# Reading a minibinder's interface with an Imm42 immunity protein

A histidine sits on a loop just past the end of a helix in our target, an Imm42 family immunity protein from Eikenella corrodens. An 81-residue minibinder meets this loop with its helices 1 and 3, and helix 3 continues across hydrophobic and charged surface nearby. Every structure and effect on binding here is a computed estimate, presumably reasonable but never measured.

Target sequence: MIFGDPYKFAIQFDFVNDWIGLDGEGIFSLIVNGNYHPDYLPNQSITILDCFDSLNYKIYNLENKRNNDELFNLNKDLSFKKMNLLLENLHVIDEVTKFFEESVLDIPEIMTNKNYIWILYSMNSEKIIFRNSKGMVEELIFNRGYCYSVIYSALKWAKKYYSSSGMFDNIV

Starting binder: MSEAERAAANFEEAYREIVRRYREAVERNAPGEEVRRLYAEAKRIFQENLAGITDRRARFRARRDMRILFIGFEEYLQRFE

A model of the two together, with the target as the first chain:
Amino acid sequence: MIFGDPYKFAIQFDFVNDWIGLDGEGIFSLIVNGNYHPDYLPNQSITILDCFDSLNYKIYNLENKRNNDELFNLNKDLSFKKMNLLLENLHVIDEVTKFFEESVLDIPEIMTNKNYIWILYSMNSEKIIFRNSKGMVEELIFNRGYCYSVIYSALKWAKKYYSSSGMFDNIV
Amino acid sequence: MSEAERAAANFEEAYREIVRRYREAVERNAPGEEVRRLYAEAKRIFQENLAGITDRRARFRARRDMRILFIGFEEYLQRFE
């Protein structure tokens, strides 16, 4: 099952077990310019419903669409480095914690080895900055709202699939 | 307070205490060894308290908070490597 364009930003998941209508165990990935995140198969299955719950939390942060022209306009390597250095103050400086929660497209269930997928906004554009499978920093620029639309599409599917839970009632 | 509410409250209390100790340690530039010990303690405490949370949404939020705090520990400790 895949949502969005894997050569831009996409979400892919597959159930490992035939547990239809349950939380579901399987594999869940974000795909950024053909790079899987995580870039390896986990040694443990992941709870698919938990991943969708994390996406549902993320959608609110993407609705706020706060601009960061300074970081958006920096060279991709400098921007990536600066954002990662801020994480030394995670939970120490409240503004850094808020920035992380608003600017990371990643979900906690699949975050590994500090491979964060950053999202920044400027005017009518959004930018993804990430480290590819070869360890090099890449950036992609989209029209504002693309990543939101991909996540929303995945959540519409989850709402239908998990309809008895009520967990996705905020999704129209 | 129900059993489920008590388990989530226990995790929240442990989380706040670890965050308080972590923030204090970082603010006074504590040695890496001290922060590594706090991190090991946090891993044990959160693992124990997560096991008691049966409510799905509460467990999800607790795991998310724990994961993001661990990112903070990992990023801070890099300076000593």

Each variant changes the binder and is compared with the running best, initially the starting design.

## Along helix 3

Binder E75 lies against the target's L87 and K114 and hydrogen-bonds to its Y116. Would E75F be a step backward?

Prediction: Yes, binding worsens greatly. The complex cannot be modelled with confidence, so there are no new contacts to read. Phenylalanine cannot keep the hydrogen bond, and a purely nonpolar ring may suit this partly polar spot poorly.

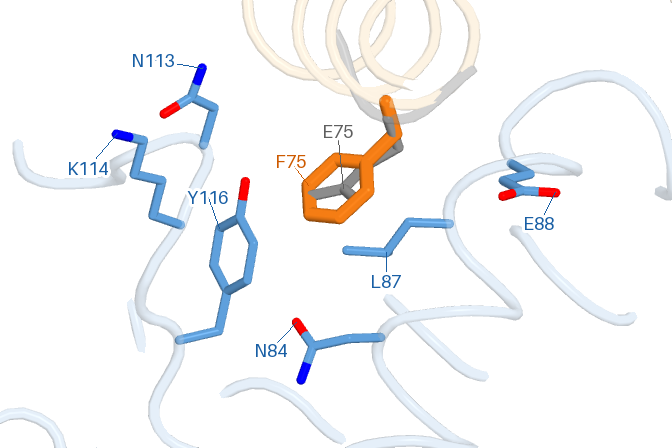
Binder change E75F near target L87, K114 and Y116, with the old side chain gray, the new one orange and target residues blue. In every panel, a dashed line is a polar contact in that particular model; the description keeps to bonds found in a majority of the models.

Binder F60 rests on the target's D53 and S54, and E75 still meets its L87, K114 and Y116. Does F60I+E75H make the binder stick better in the model?

Prediction: Yes, binding improves, and this becomes the running best. I60 touches target D50 and D53, while H75 settles against target L87 and E88. Binder E74 gains a salt bridge to target K114. Removing a negative charge beside E88 may help, but neither change is tested alone.

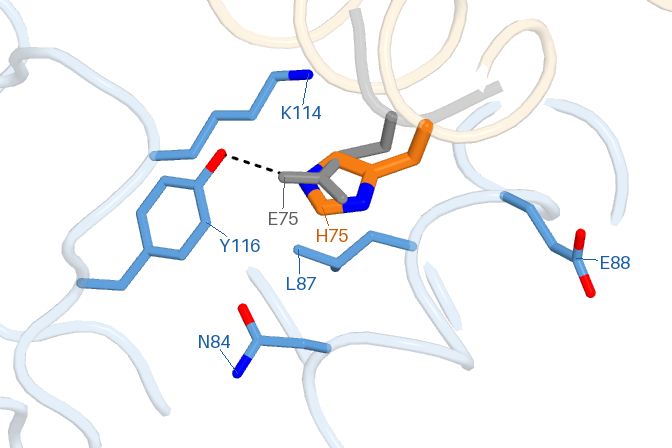
E75H beside target L87, E88 and Y116.

Binder R64 lies across the target's Y57 and P108. Is R64M predicted to strengthen or weaken binding?

Prediction: To weaken it. Methionine keeps target P108 and reaches M111 but leaves Y57. A polar group may be useful here, with target D53 close by.

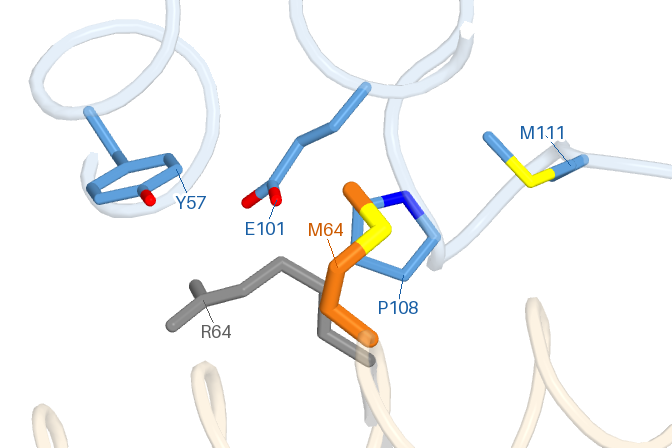
R64M among target Y57, P108 and M111.

Binder Q78 only grazes the target's K114. Does Q78D improve the predicted affinity?

Prediction: Yes, affinity improves, and Q78D joins the running best. D78 forms a salt bridge with K114. The likely reason is that a charge pair replaces a weak, neutral contact.

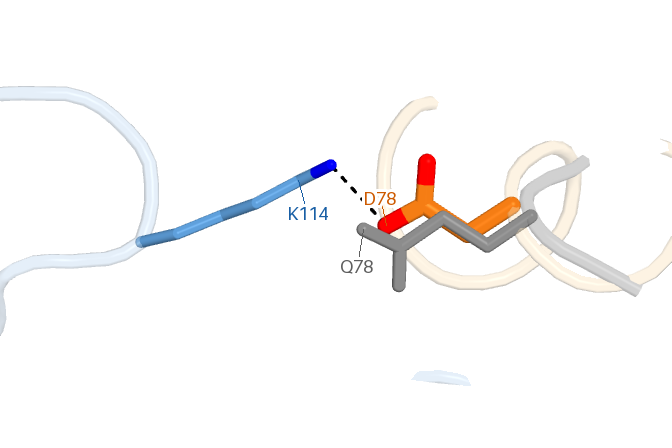
Q78D beside target K114.

## The target's H91 loop

Binder L69 leans on the target's H91 and hydrogen-bonds to it through the backbone. Is modelled binding diminished in the L69Q variant?

Prediction: No, it stays about the same, and the running best keeps leucine. Q69 hydrogen-bonds to H91, and binder Y15 and V19 also engage that histidine. The polar contacts may roughly repay the lost leucine packing.

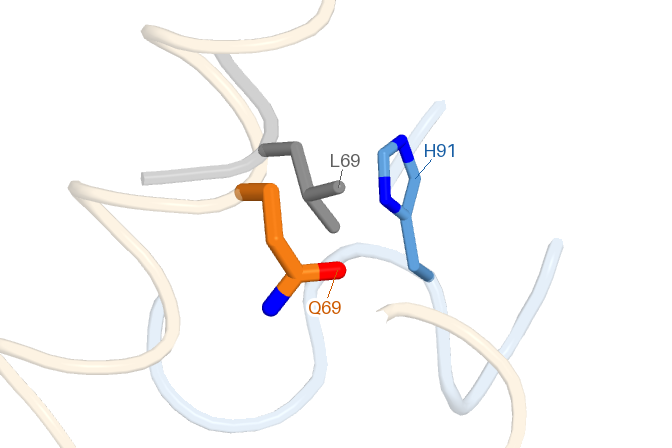
L69Q beside target H91.

Binder Y22, on helix 1, covers the target's H91 and V92. Would Y22R make the binder better?

Prediction: Probably, yes, and it enters the running best. R22 hydrogen-bonds to the backbone of target E88 and L90, although binder R23 loses its bonds to target H91 and D94. Where a helix ends, backbone carbonyls are often left exposed, and arginine's long, positive side chain plausibly suits them.

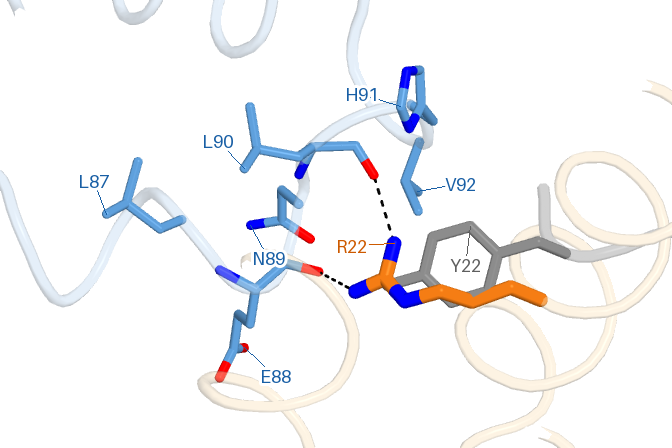
Y22R near target E88, L90, H91 and V92.

## The polar contacts of helix 3

Binder R63 now touches the target's P108 and pairs with its E109. Binder H75 nestles among target N84, L87, E88 and Y116, hydrogen-bonding to Y116 and the N84 backbone. Would R63K+H75G set the design back?

Prediction: Yes, binding worsens. K63 only brushes target D50, and G75 hardly reaches target L87 and E88. Lysine keeps the charge but not the partner, and glycine has no side chain to fill histidine's place. Either loss could be responsible.

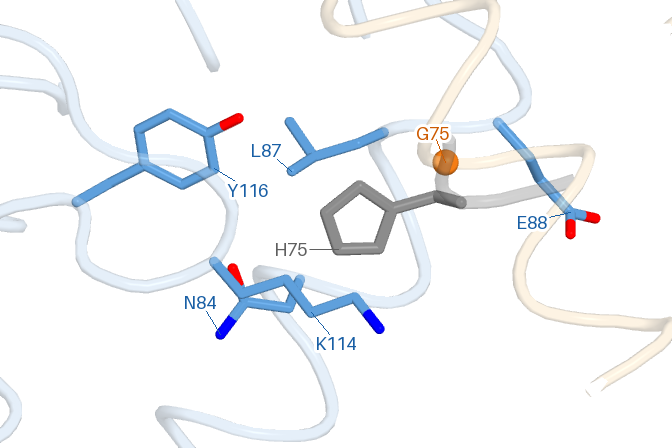
H75G near target N84, L87, E88 and Y116.

Binder E74 forms a salt bridge with the target's K114, and binder R79 forms one with its E88. Is E74Q+R79L expected to make the binder stick better?

Prediction: No, it makes binding worse. Q74 has no lasting contact with the target, and L79 merely rests against E88. The lost charge pairs are the likely cause, though this variant cannot divide the blame.

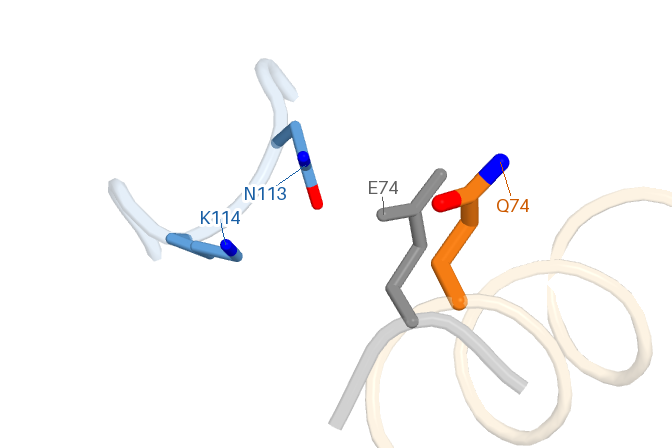
E74Q near target N113 and K114.

Binder R64 still spans the target's Y57 and P108. Should R64H strengthen or weaken the computed binding?

Prediction: Neither; it stays about the same, so arginine remains. H64 keeps both neighbours and adds a hydrogen bond to target S54. A compact polar ring apparently substitutes for arginine, so a full positive charge may be unnecessary.

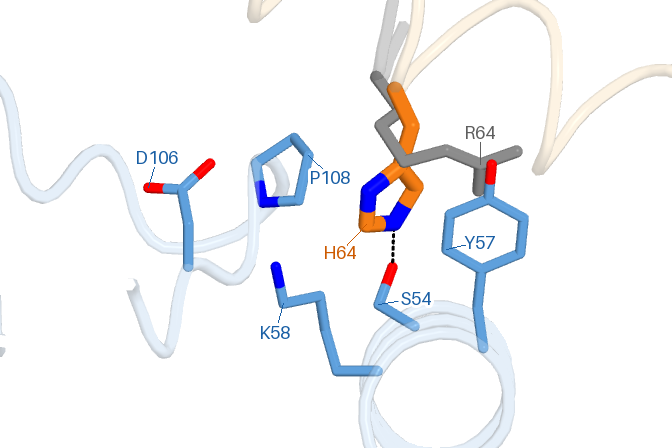
R64H among target S54, Y57 and P108.

With binder R64 on the target's Y57 and P108 as before, does R64Y raise the predicted affinity?

Prediction: No, affinity drops. Tyrosine touches the same residues, so its own contacts do not explain the result. Binder R63 slips away from target P108 and E109, which may mean that the larger ring disturbs its neighbour.

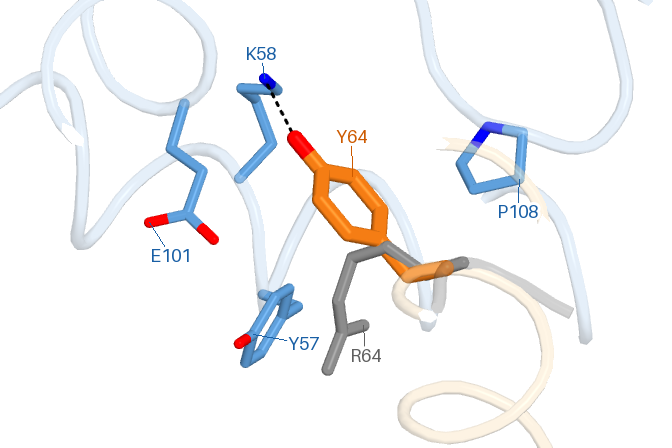
R64Y near target Y57 and P108.

Binder R57 pairs with the target's D53, touches its M167 and hydrogen-bonds to that methionine's backbone. Binder G72 just skims target L87, E88 and L90. Is predicted binding diminished in the R57H+G72A variant?

Prediction: Yes, greatly diminished. H57 retains only the packing against M167, while A72 presses on L90. Binder R67 also loses its salt bridge to target D106. Lost polar bonds at 57, crowding at 72, or both could account for this.

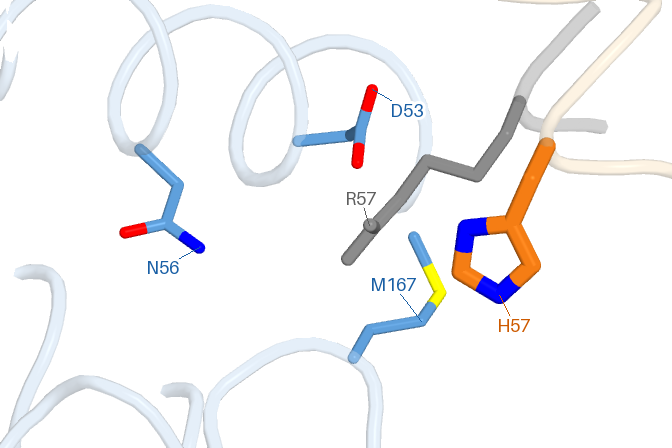
R57H near target D53 and M167.

## Around the target's L87, E88 and V92

Binder V26 touches the target's V92, and binder I71 sits in a hydrophobic patch of target L87, L90, F100 and Y116. Would V26I+I71M make a better binder?

Prediction: Probably not; it looks far worse. I26 makes only glancing contact with target E88 and V92. M71 keeps F100 and Y116 and reaches target M111, but lets go of both leucines. Branched isoleucine may fit this patch better than flexible methionine, though the change at 26 could also be responsible.

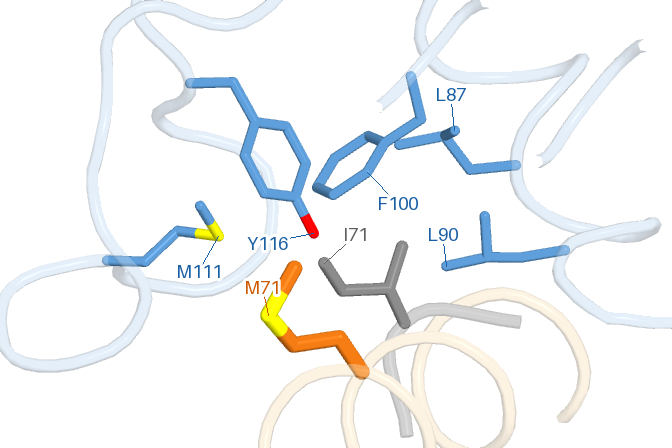
I71M among target L87, L90, F100, M111 and Y116.

The running best still has V26 against the target's V92. Would V26A be a step backward?

Prediction: Yes, binding worsens. Alanine still touches V92, but presumably covers less of it. Binder R22 also loses its hydrogen bond to the backbone of target L90, so valine may help hold helix 1 in position.

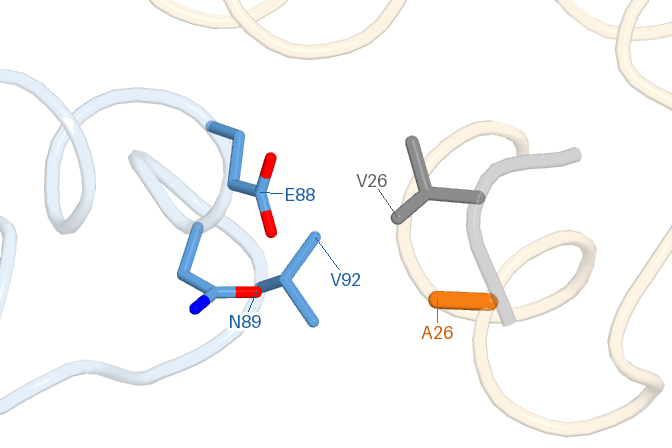
V26A near target E88 and V92.

Binder H75 lies among the target's N84, L87, E88 and Y116, bonding to Y116 and the N84 backbone. Does H75Y tighten the modelled binding?

Prediction: No, it makes binding worse. Y75 keeps those neighbours and hydrogen-bonds to N84 and the backbone of target K114, but the bond to Y116 is gone. Farther along the helix, binder R59 and R63 lose contacts. The bigger ring may shift the helix, which would also fit the poor showing of phenylalanine here.

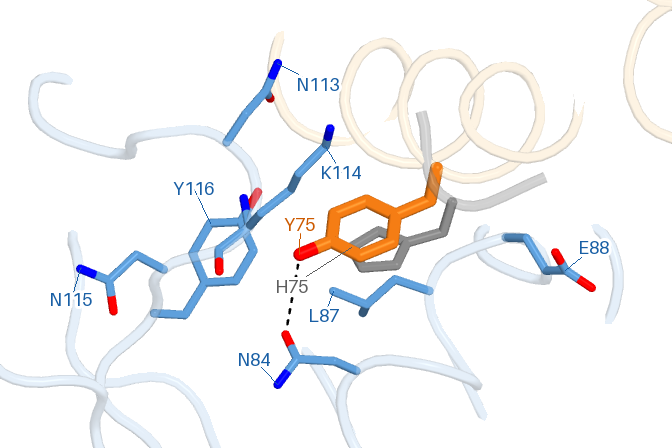
H75Y among target N84, L87, E88, K114 and Y116.

Binder R79 holds its salt bridge with the target's E88. Is R79Q predicted to strengthen or weaken binding?

Prediction: To weaken it. Q79 scarcely reaches E88. Since the variant containing R79L also lost ground, the charge pair seems to matter, and a shorter, neutral side chain appears unable to replace it.

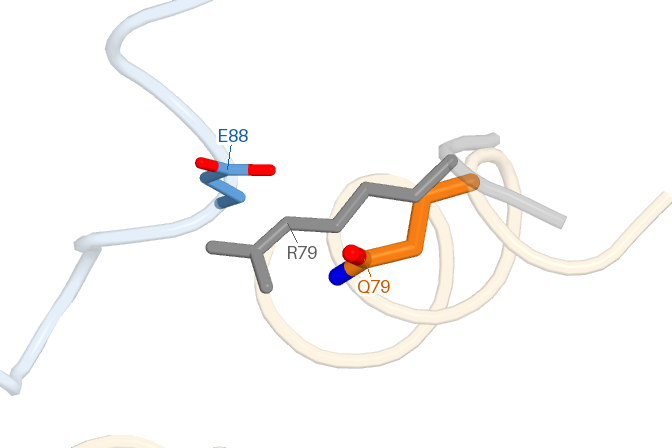
R79Q beside target E88.

Binder G72 lies lightly against the target's L87, E88 and L90. Does G72A alone improve the computed affinity?

Prediction: No, affinity drops sharply. The added methyl group meets L90, while binder V19, R59 and R63 lose contacts elsewhere. Helix 3 probably passes too close to the target here to allow a side chain. This change could by itself explain the large drop with R57H+G72A, leaving the effect of R57H unknown.

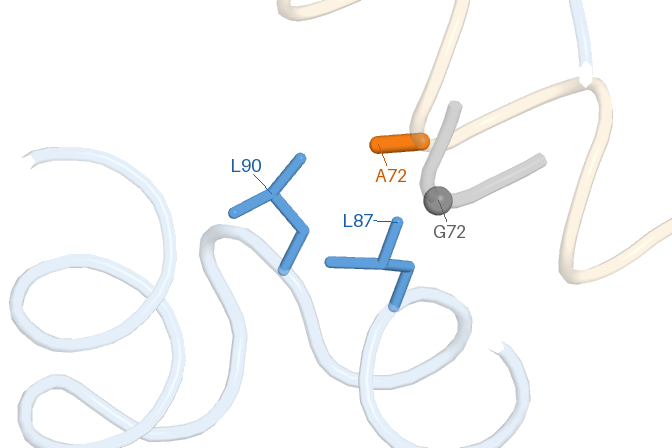
G72A near target L87 and L90.

## What this target wants

The best design overall carries Y22R+F60I+E75H+Q78D. It is predicted to bind far better than the starting design, with a confidently modelled interface.

Final binder: MSEAERAAANFEEAYREIVRRRREAVERNAPGEEVRRLYAEAKRIFQENLAGITDRRARIRARRDMRILFIGFEHYLDRFE

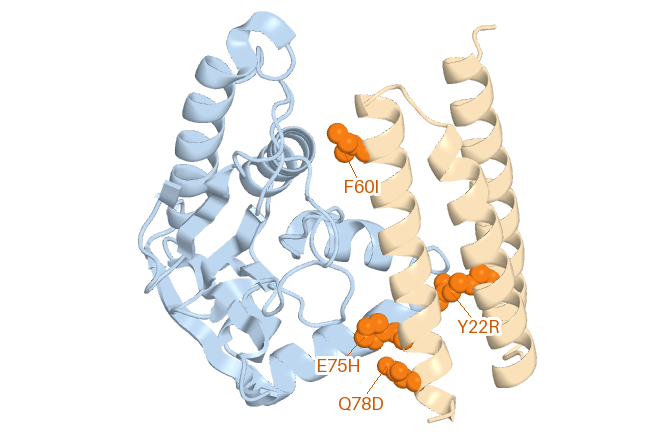
The whole final complex, with the target pale blue, the binder pale orange and side chains that differ from the start as orange spheres.

The predictions favor a closely fitted centre on helix 3. Binder I68 and I71 cover the hydrophobic patch around target L90 and F100, and position 72 needs glycine's small size. At 75 they favor histidine, a modest ring that hydrogen-bonds to target N84 and Y116.

Around that centre, they favor complementary charges: acidic residues at binder 74 and 78 for target K114, and arginine at 79 for target E88. Binder arginines 56, 57, 59, 63 and 67 face target D23, D50, D53, D106 and E109, although none is tested alone. Position 64 accepts arginine or histidine, and 69 accepts leucine or glutamine. On helix 1, the predictions favor arginine at 22 for the target's backbone and valine at 26 for its V92, with binder Y15 and V19 meeting target H91.

They argue against alanine at 72 or 26, larger aromatic rings at 75, methionine or tyrosine at 64, and a neutral residue at 79. Extra contacts at one position are not enough: the favored side chains also let the rest of the interface stay seated.